Nanobody design against a glutaredoxin domain-containing protein

Target sequence: MQQTVIVYTAPGCPDCAAVKQFLHERGIAFEERDISHPDVAQEAKTRYGVRIAPITVLGDAFFYGTFQDQRPKLDAALQK

Starting nanobody, numbered sequentially along the chain: QVQLQESGGGLVQAGGSLRLSCAASGRTEDIYYMGWFRQAPGTEREFVAAISWRPGTTYYADSVKGRFTISIDKAKNTVYLQMNSLKPEDTAVYYCAAFTVSGGGWLDFYWGQGTQVTVSS

Structure prediction before any mutation:
Amino acid sequence: MQQTVIVYTAPGCPDCAAVKQFLHERGIAFEERDISHPDVAQEAKTRYGVRIAPITVLGDAFFYGTFQDQRPKLDAALQK
Amino acid sequence: QVQLQESGGGLVQAGGSLRLSCAASGRTEDIYYMGWFRQAPGTEREFVAAISWRPGTTYYADSVKGRFTISIDKAKNTVYLQMNSLKPEDTAVYYCAAFTVSGGGWLDFYWGQGTQVTVSS
Repeated sequence: MQQTVIVYTAPGCPDCAAVKQFLHERGIAFEERDISHPDVAQEAKTRYGVRIAPITVLGDAFFYGTFQDQRPKLDAALQK
Repeated sequence: QVQLQESGGGLVQAGGSLRLSCAASGRTEDIYYMGWFRQAPGTEREFVAAISWRPGTTYYADSVKGRFTISIDKAKNTVYLQMNSLKPEDTAVYYCAAFTVSGGGWLDFYWGQGTQVTVSS
């Protein structure tokens, strides 16, 4: 079974676009949640302790920061 | 807080070019990324282009890729949109937006007043 994958995004966010492209190129489906909506922003803060974008959730793990910050951690978590 | 002032809009014939500017003032150290959105009458505001303040990563809507270029001048706290090969469907009010993250951790959004771009056929 594939893990649940969620990406928290914001409108026009360049690093969010980079994360989504990274997942798409690897055939990884994900749910997108837009933190410009207050309830989504609160959810992210409650669950992960941050209210920024992008946040990438892979099952029980999560990563945040720019795509450059996340890329090596995502590579490791996804095991190519 | 961040205040945004757009300029550079106007009337241009199809195939022409315009350069939009958006100067940011206030707490500009909190800026995470800036960009441009547009809205034609009877439509929803749509994304055009954005650039991360650091490290300068760009993102474009598919409809403008290859024709529009976003850039920044950090010394002036200004973002630019160079619009080339303009088409009548690019006609809209263009809004500058700034997306900030303060020490409190909230992502805040700030919008300019908009500048009209009209592309005649």

All structures and binding effects described here are computed predictions, not laboratory measurements.

Step 1. If we introduce Y59L and G105D, what we see is tighter predicted binding. In CDR2, Leu59 covers the same target residues as the tyrosine did, Gly12, Pro14 and Ala17, so an aliphatic side chain seems sufficient for this small nonpolar patch. In CDR3, Asp105 only grazes target Arg51, much as the glycine did. The contacts do not explain the gain, and both replacements enter the running best.

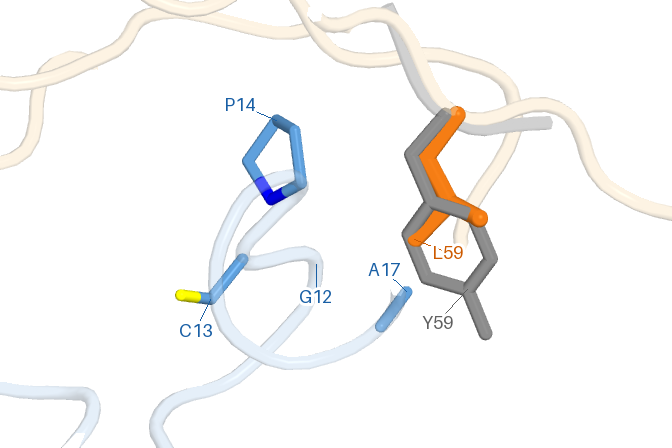
Y59L beside Gly12, Cys13, Pro14 and Ala17, with the old side chain gray, the new one orange and target residues blue. These views use one predicted model apiece and draw its polar contacts as dashes; the text counts only contacts that most of the models share.

Step 2. All told, the W106N and F109S variant is predicted to bind more strongly, and it becomes the running best. Trp106 lay against target Arg51, which Asn106 only brushes; Ser109 gives up the phenylalanine's contacts with target Pro11 and Ser36. Shedding bulk may let CDR3 settle differently, since binder Asp105 now rests on target Val50 and forms a backbone hydrogen bond with target Arg51.

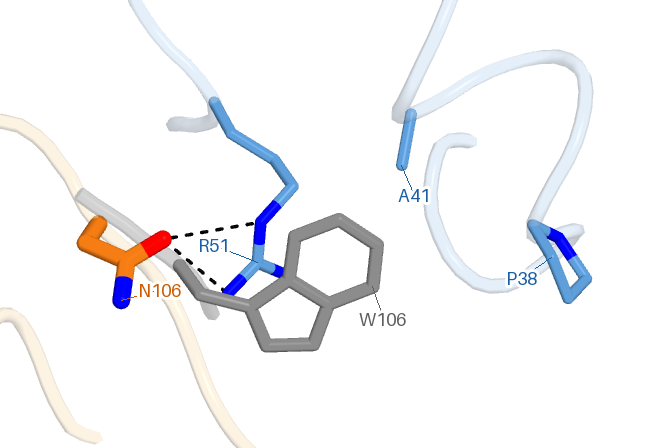
W106N with target Pro38, Ala41 and Arg51.

Step 3. Result for G104V and L107P: a large predicted loss of affinity, so neither is kept. Val104, like the glycine, hardly reaches the target. Leu107 packed on target Ala10 and Ile35 and hydrogen-bonded through its backbone to target Arg51; Pro107 merely leans on that arginine. Proline lacks an amide hydrogen, which may contribute. Binder Asp105 also loses its backbone bond, and binder Tyr33 and Phe99 stop packing on target Pro11.

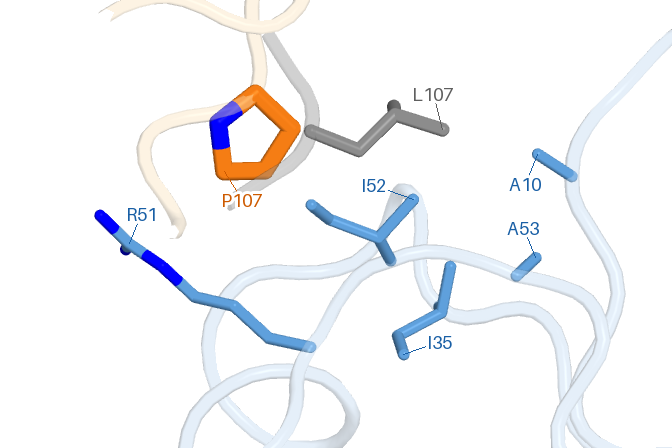
L107P with target Ala10, Ile35, Arg51, Ile52 and Ala53.

Step 4. With Y32W and L59T, we see much looser predicted binding, and the running best stands. In CDR1, Trp32 keeps the tyrosine's hydrogen bond to the backbone of target Ala53 and adds contact with target Gly65 and Thr66. Binder Asp105 gains a salt bridge to target Lys45. However, the shorter, more polar Thr59 reaches only target Pro14, and uncovering Gly12 and Ala17 may outweigh those additions.

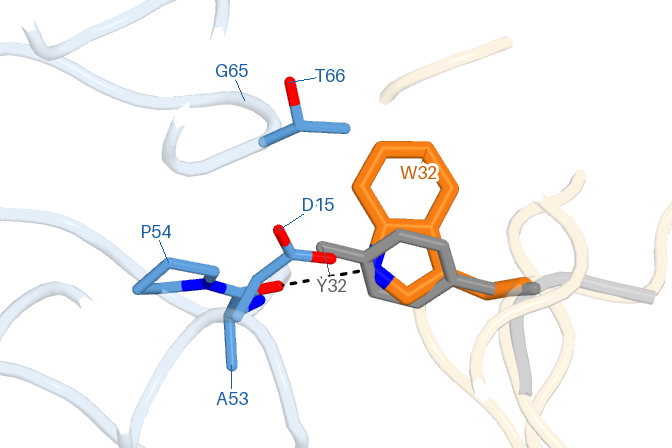
Y32W with target Asp15, Ala53, Pro54, Gly65 and Thr66.

Step 5. The N106D and S109Y variant is predicted to bind far more weakly and is set aside. Where Asn106 made little contact, Asp106 forms salt bridges with target Lys45 and Arg51, and Tyr109 restores packing on target Ser36. Meanwhile binder Tyr33 and Phe99 lose their packing on target Pro11, and binder Leu107 leaves target Ala10. Charge pairing appears to be a poor exchange for these nonpolar contacts.

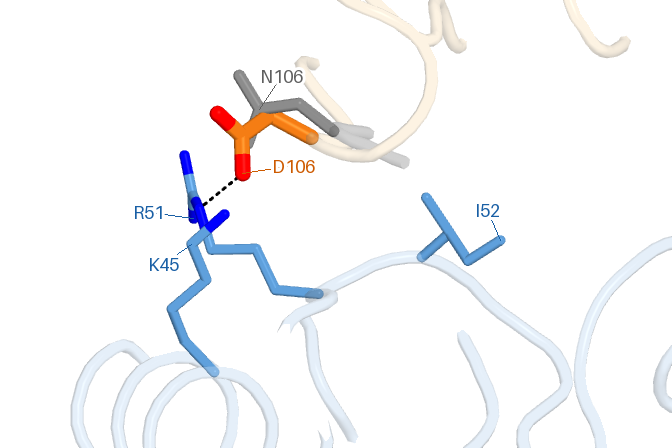
N106D with target Lys45, Arg51 and Ile52.

Step 6. For Y33S and L59W, the predicted outcome is a large loss of affinity, and both are dropped. No reliable pose emerges. Tyr33, in CDR1, hydrogen-bonded to the backbone of target Pro11 and lay along the loop from Pro11 to Pro14. Serine is probably too short for either job, while tryptophan may crowd the patch that Leu59 covered.

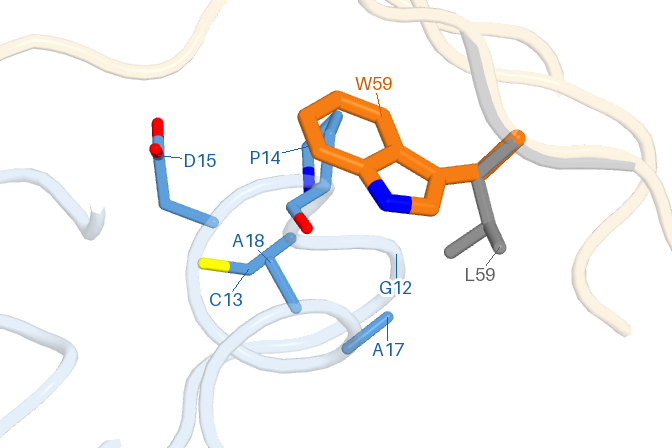
L59W laid onto the earlier design's pose, near target Gly12 to Asp15, Ala17 and Ala18.

Step 7. If we introduce Y32E and Y33P, predicted binding is much looser, leaving the running best unchanged. The complex cannot be placed with confidence. Both CDR1 tyrosines bonded to target backbone, at Ala53 and Pro11 respectively. Glutamate and proline supply neither their rings nor their hydroxyls, and proline also constrains the loop.

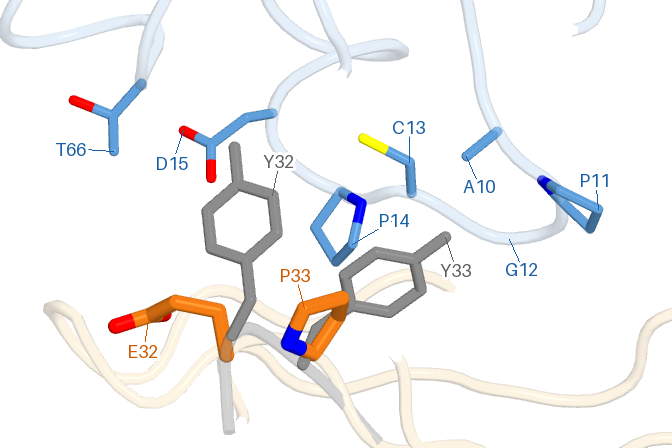
Y32E and Y33P laid onto the earlier design's pose, near target Ala10 to Asp15 and Thr66.

Step 8. All told, the T57Q and D105Q variant is predicted to bind about as well as the running best, and is not adopted. In CDR2, Gln57 touches target Pro14 as the threonine did. Gln105 preserves the aspartate's packing on target Val50 and its backbone bond with target Arg51, suggesting that a negative charge is not essential here.

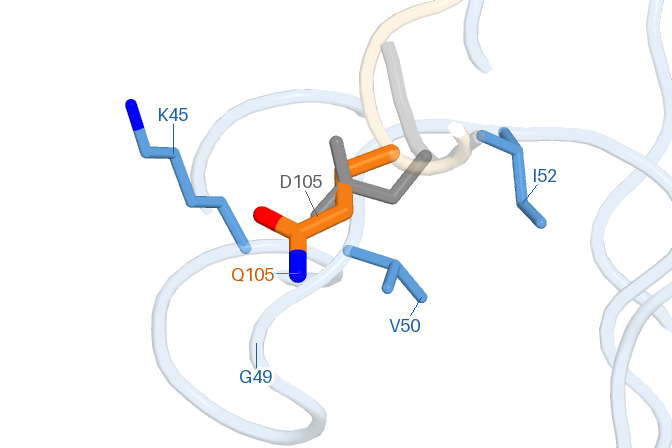
D105Q with target Lys45, Gly49, Val50 and Ile52.

Step 9. Result for Y32N and Y33N: a large predicted loss of affinity, so the tyrosines stay. The variant has no dependable pose. Asparagine can donate hydrogen bonds, but it probably lacks the reach to the backbone of target Ala53 and Pro11, and it has no ring to lay along the Pro11 loop.

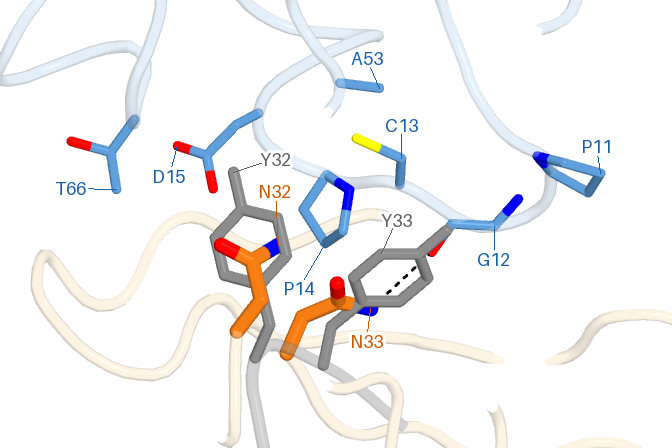
Y32N and Y33N with target Pro11 to Asp15, Ala53 and Thr66.

Step 10. Introducing D105Y and L107H gives much looser predicted binding, and neither is retained. Tyr105 lies against target Arg51 but loses the backbone bond and the contact with target Val50. His107 holds nothing steadily, suggesting that a polar ring is a poor substitute for leucine beside target Ala10 and Ile35. Binder Phe37 and Phe99 leave target Pro11, and new contacts with target Ile52 and Asp15 do not make up the difference.

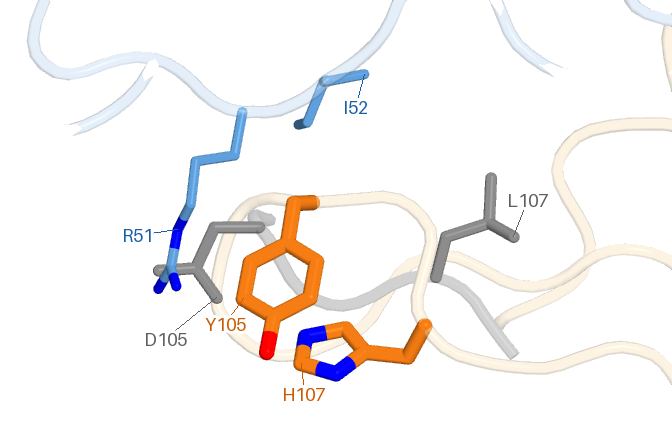
D105Y and L107H near target Arg51 and Ile52, with the old binder laid onto the new pose.

Step 11. The G104F and D105I variant is predicted to bind far more weakly and is discarded. Phe104 only skims target Ile52 and Tyr64, as the glycine did, and Ile105 keeps the aspartate's contacts. The losses lie elsewhere: binder Phe99 leaves target Pro11, and binder Leu107 leaves target Ala10. Two bulkier side chains may distort CDR3.

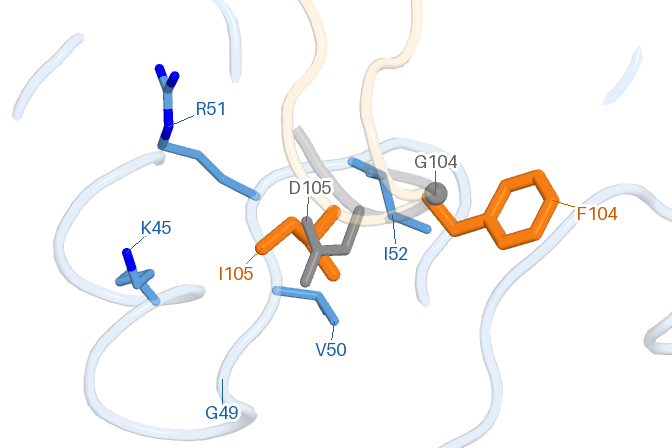
G104F and D105I with target Lys45 and Gly49 to Ile52.

Step 12. For F99S and D105Y, the prediction is a large loss of affinity, so the running best holds. No trustworthy pose is found. Serine removes the CDR3 ring that packed on target Pro11, a likely cost because aromatic rings pair well with proline. Tyr105 also featured in step 10, however, and may share the responsibility.

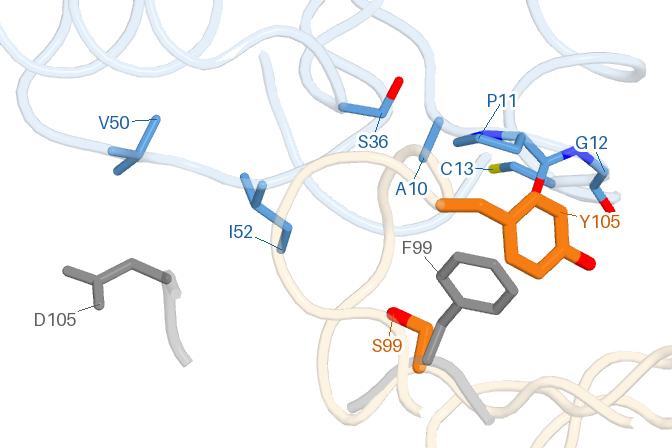
F99S and D105Y laid onto the earlier design's pose, near target Ala10 to Cys13, Ser36, Val50 and Ile52.

Step 13. If we introduce L59V and L107R, we see much looser predicted binding, and both are rejected. The shorter Val59 only grazes the patch that leucine covered. Arg107 loses the leucine's backbone bonds and sits against target Arg51, where like charges probably repel. The pose shifts: despite some new contacts, including binder Ser102 with target Asp15, both CDR1 tyrosines lose their hydrogen bonds.

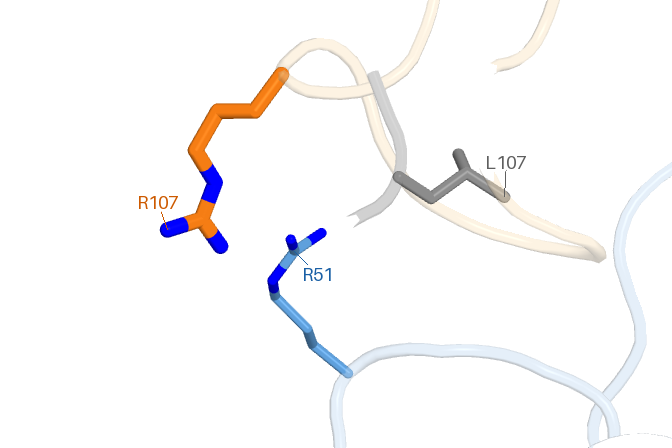
L107R near target Arg51, with the old binder laid onto the new pose.

Step 14. All told, the Y33E and G104T variant is predicted to bind far more weakly and goes no further. Its pose is uncertain. Glutamate puts a charge where Tyr33 covered the largely nonpolar Pro11 loop of the target. Threonine may also stiffen CDR3 at a glycine that made little contact itself.

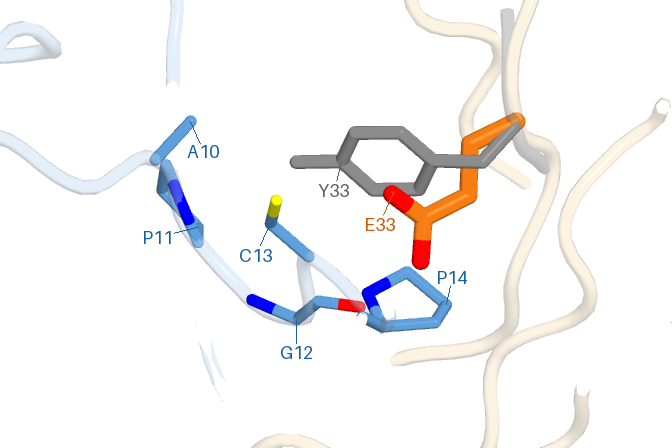
Y33E laid onto the earlier design's pose, near target Ala10 to Pro14.

Step 15. Result for D105E and L107I: a large predicted loss of affinity, and neither is carried forward. Although both replacements are conservative, both positions lose their backbone bonds to target Arg51. Glu105 makes only glancing contacts, and Ile107 meets target Ala53 instead of Ala10 and Ile35. Binder Asn106 gains packing on target Arg51, but binder Phe99 leaves target Pro11. Side-chain shape seems to matter here as well as chemistry.

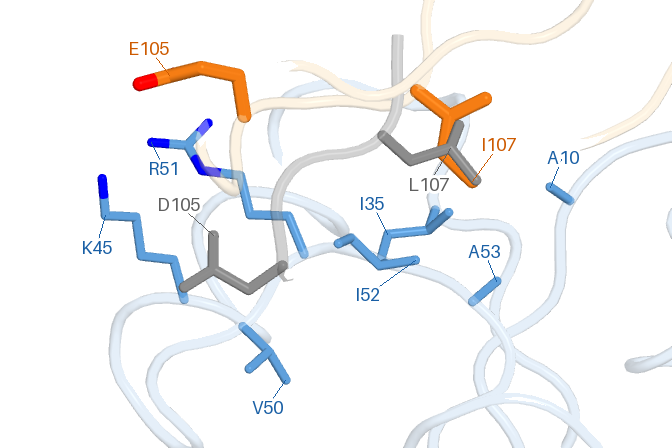
D105E and L107I with target Ala10, Ile35, Lys45 and Val50 to Ala53.

Step 16. With Y33R and F99L, predicted binding is much looser, so the running best remains. No confident placement results. Both original rings packed on target Pro11. Arginine is flexible and charged, and leucine, though nonpolar, has no flat face, so the pair probably cannot enclose the proline in the same way.

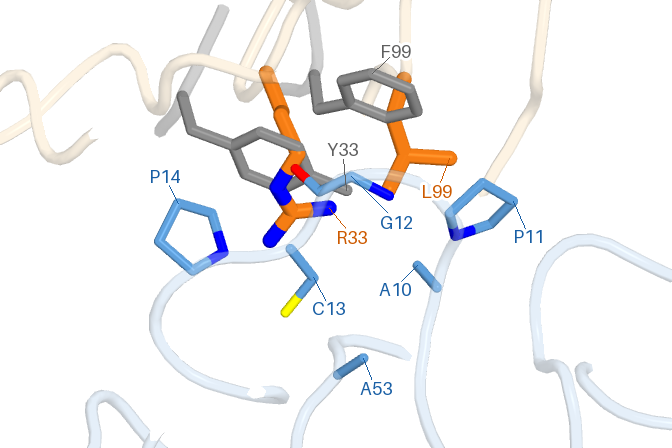
Y33R and F99L laid onto the earlier design's pose, near target Ala10 to Pro14 and Ala53.

Step 17. The D105S and L107P variant is predicted to bind far more weakly and is not kept. Both new residues make only faint contact and lose the backbone bonds to target Arg51, while binder Phe37 and Phe99 leave target Pro11. Binder Arg54 gains a salt bridge to target Asp69, and binder Thr57 a hydrogen bond to target Asp15. As in step 5, added polar contacts apparently fail to compensate.

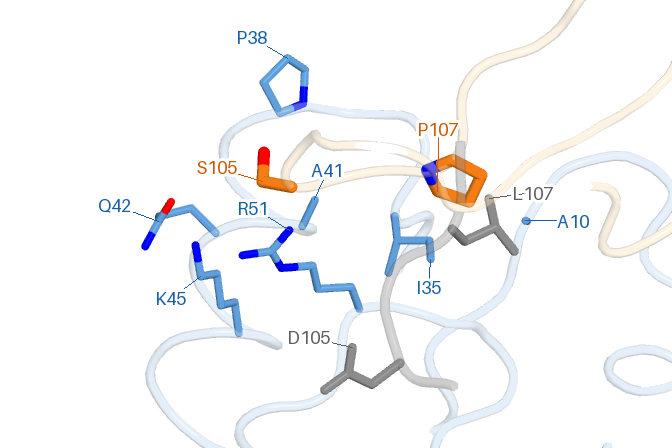
D105S and L107P with target Ala10, Ile35, Pro38, Ala41, Gln42, Lys45 and Arg51.

Step 18. For A50V and L59I, the predicted outcome is a large loss of affinity, and both are dropped. There is no reliable pose to inspect. In CDR2, Ala50 and Leu59 both packed on target Pro14, and two side chains that branch close to the backbone may crowd that spot.

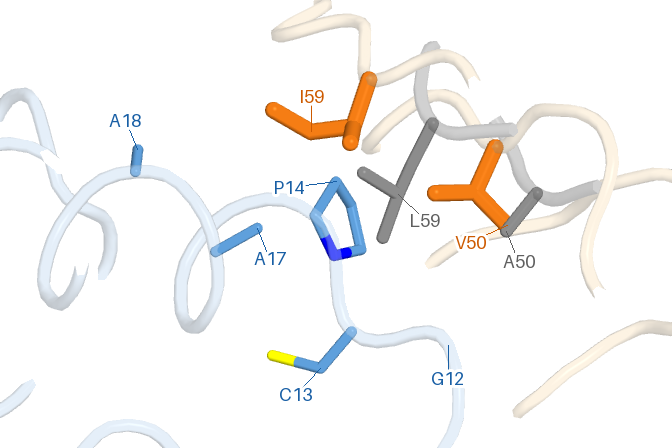
A50V and L59I with target Gly12 to Pro14, Ala17 and Ala18.

The best design overall comes from step 2 and carries Y59L, G105D, W106N and F109S. It is predicted to bind far better than the starting nanobody, with moderate confidence in the modelled interface.

Final sequence: QVQLQESGGGLVQAGGSLRLSCAASGRTEDIYYMGWFRQAPGTEREFVAAISWRPGTTLYADSVKGRFTISIDKAKNTVYLQMNSLKPEDTAVYYCAAFTVSGGDNLDSYWGQGTQVTVSS

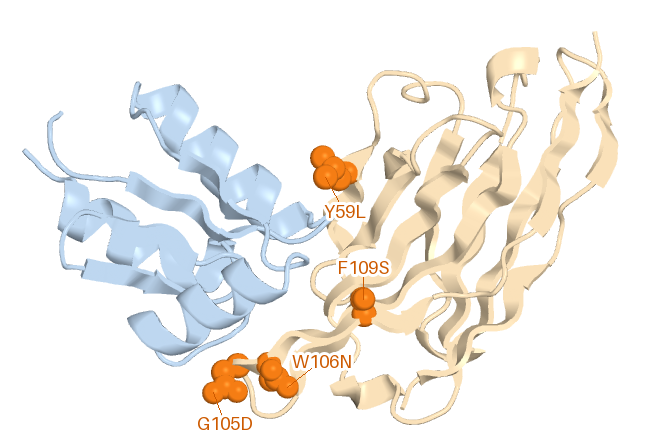
The whole final complex, with the target pale blue, the binder pale orange and side chains that differ from the start as orange spheres.

Because every step changes two residues, preferences at single positions are inferences. The predictions favor aromatic cover for the target's Pro11 to Pro14 loop, supplied by binder Tyr33 and Phe99 with framework Phe37 and Phe47. Every variant that replaces Tyr33 or Phe99 lacks a confident pose. They also favor Tyr32 bonding to the backbone of target Ala53, a small Ala50 against target Pro14, and Leu59 across target Gly12, Pro14 and Ala17.

In CDR3, the predictions favor Leu107 on target Ala10 and Ile35, with the backbones of binder residues 105 and 107 bonded to target Arg51. Binder Asp108 adds a salt bridge to that arginine, and binder Val101 packs on target Ile52. Aspartate or glutamine appears to suit binder position 105, alongside glycine at 104 and small, neutral polar residues at 106 and 109. The predictions argue against added bulk in this loop, against proline or positive charge at 107, and against new salt bridges that come at the expense of packing on target Pro11.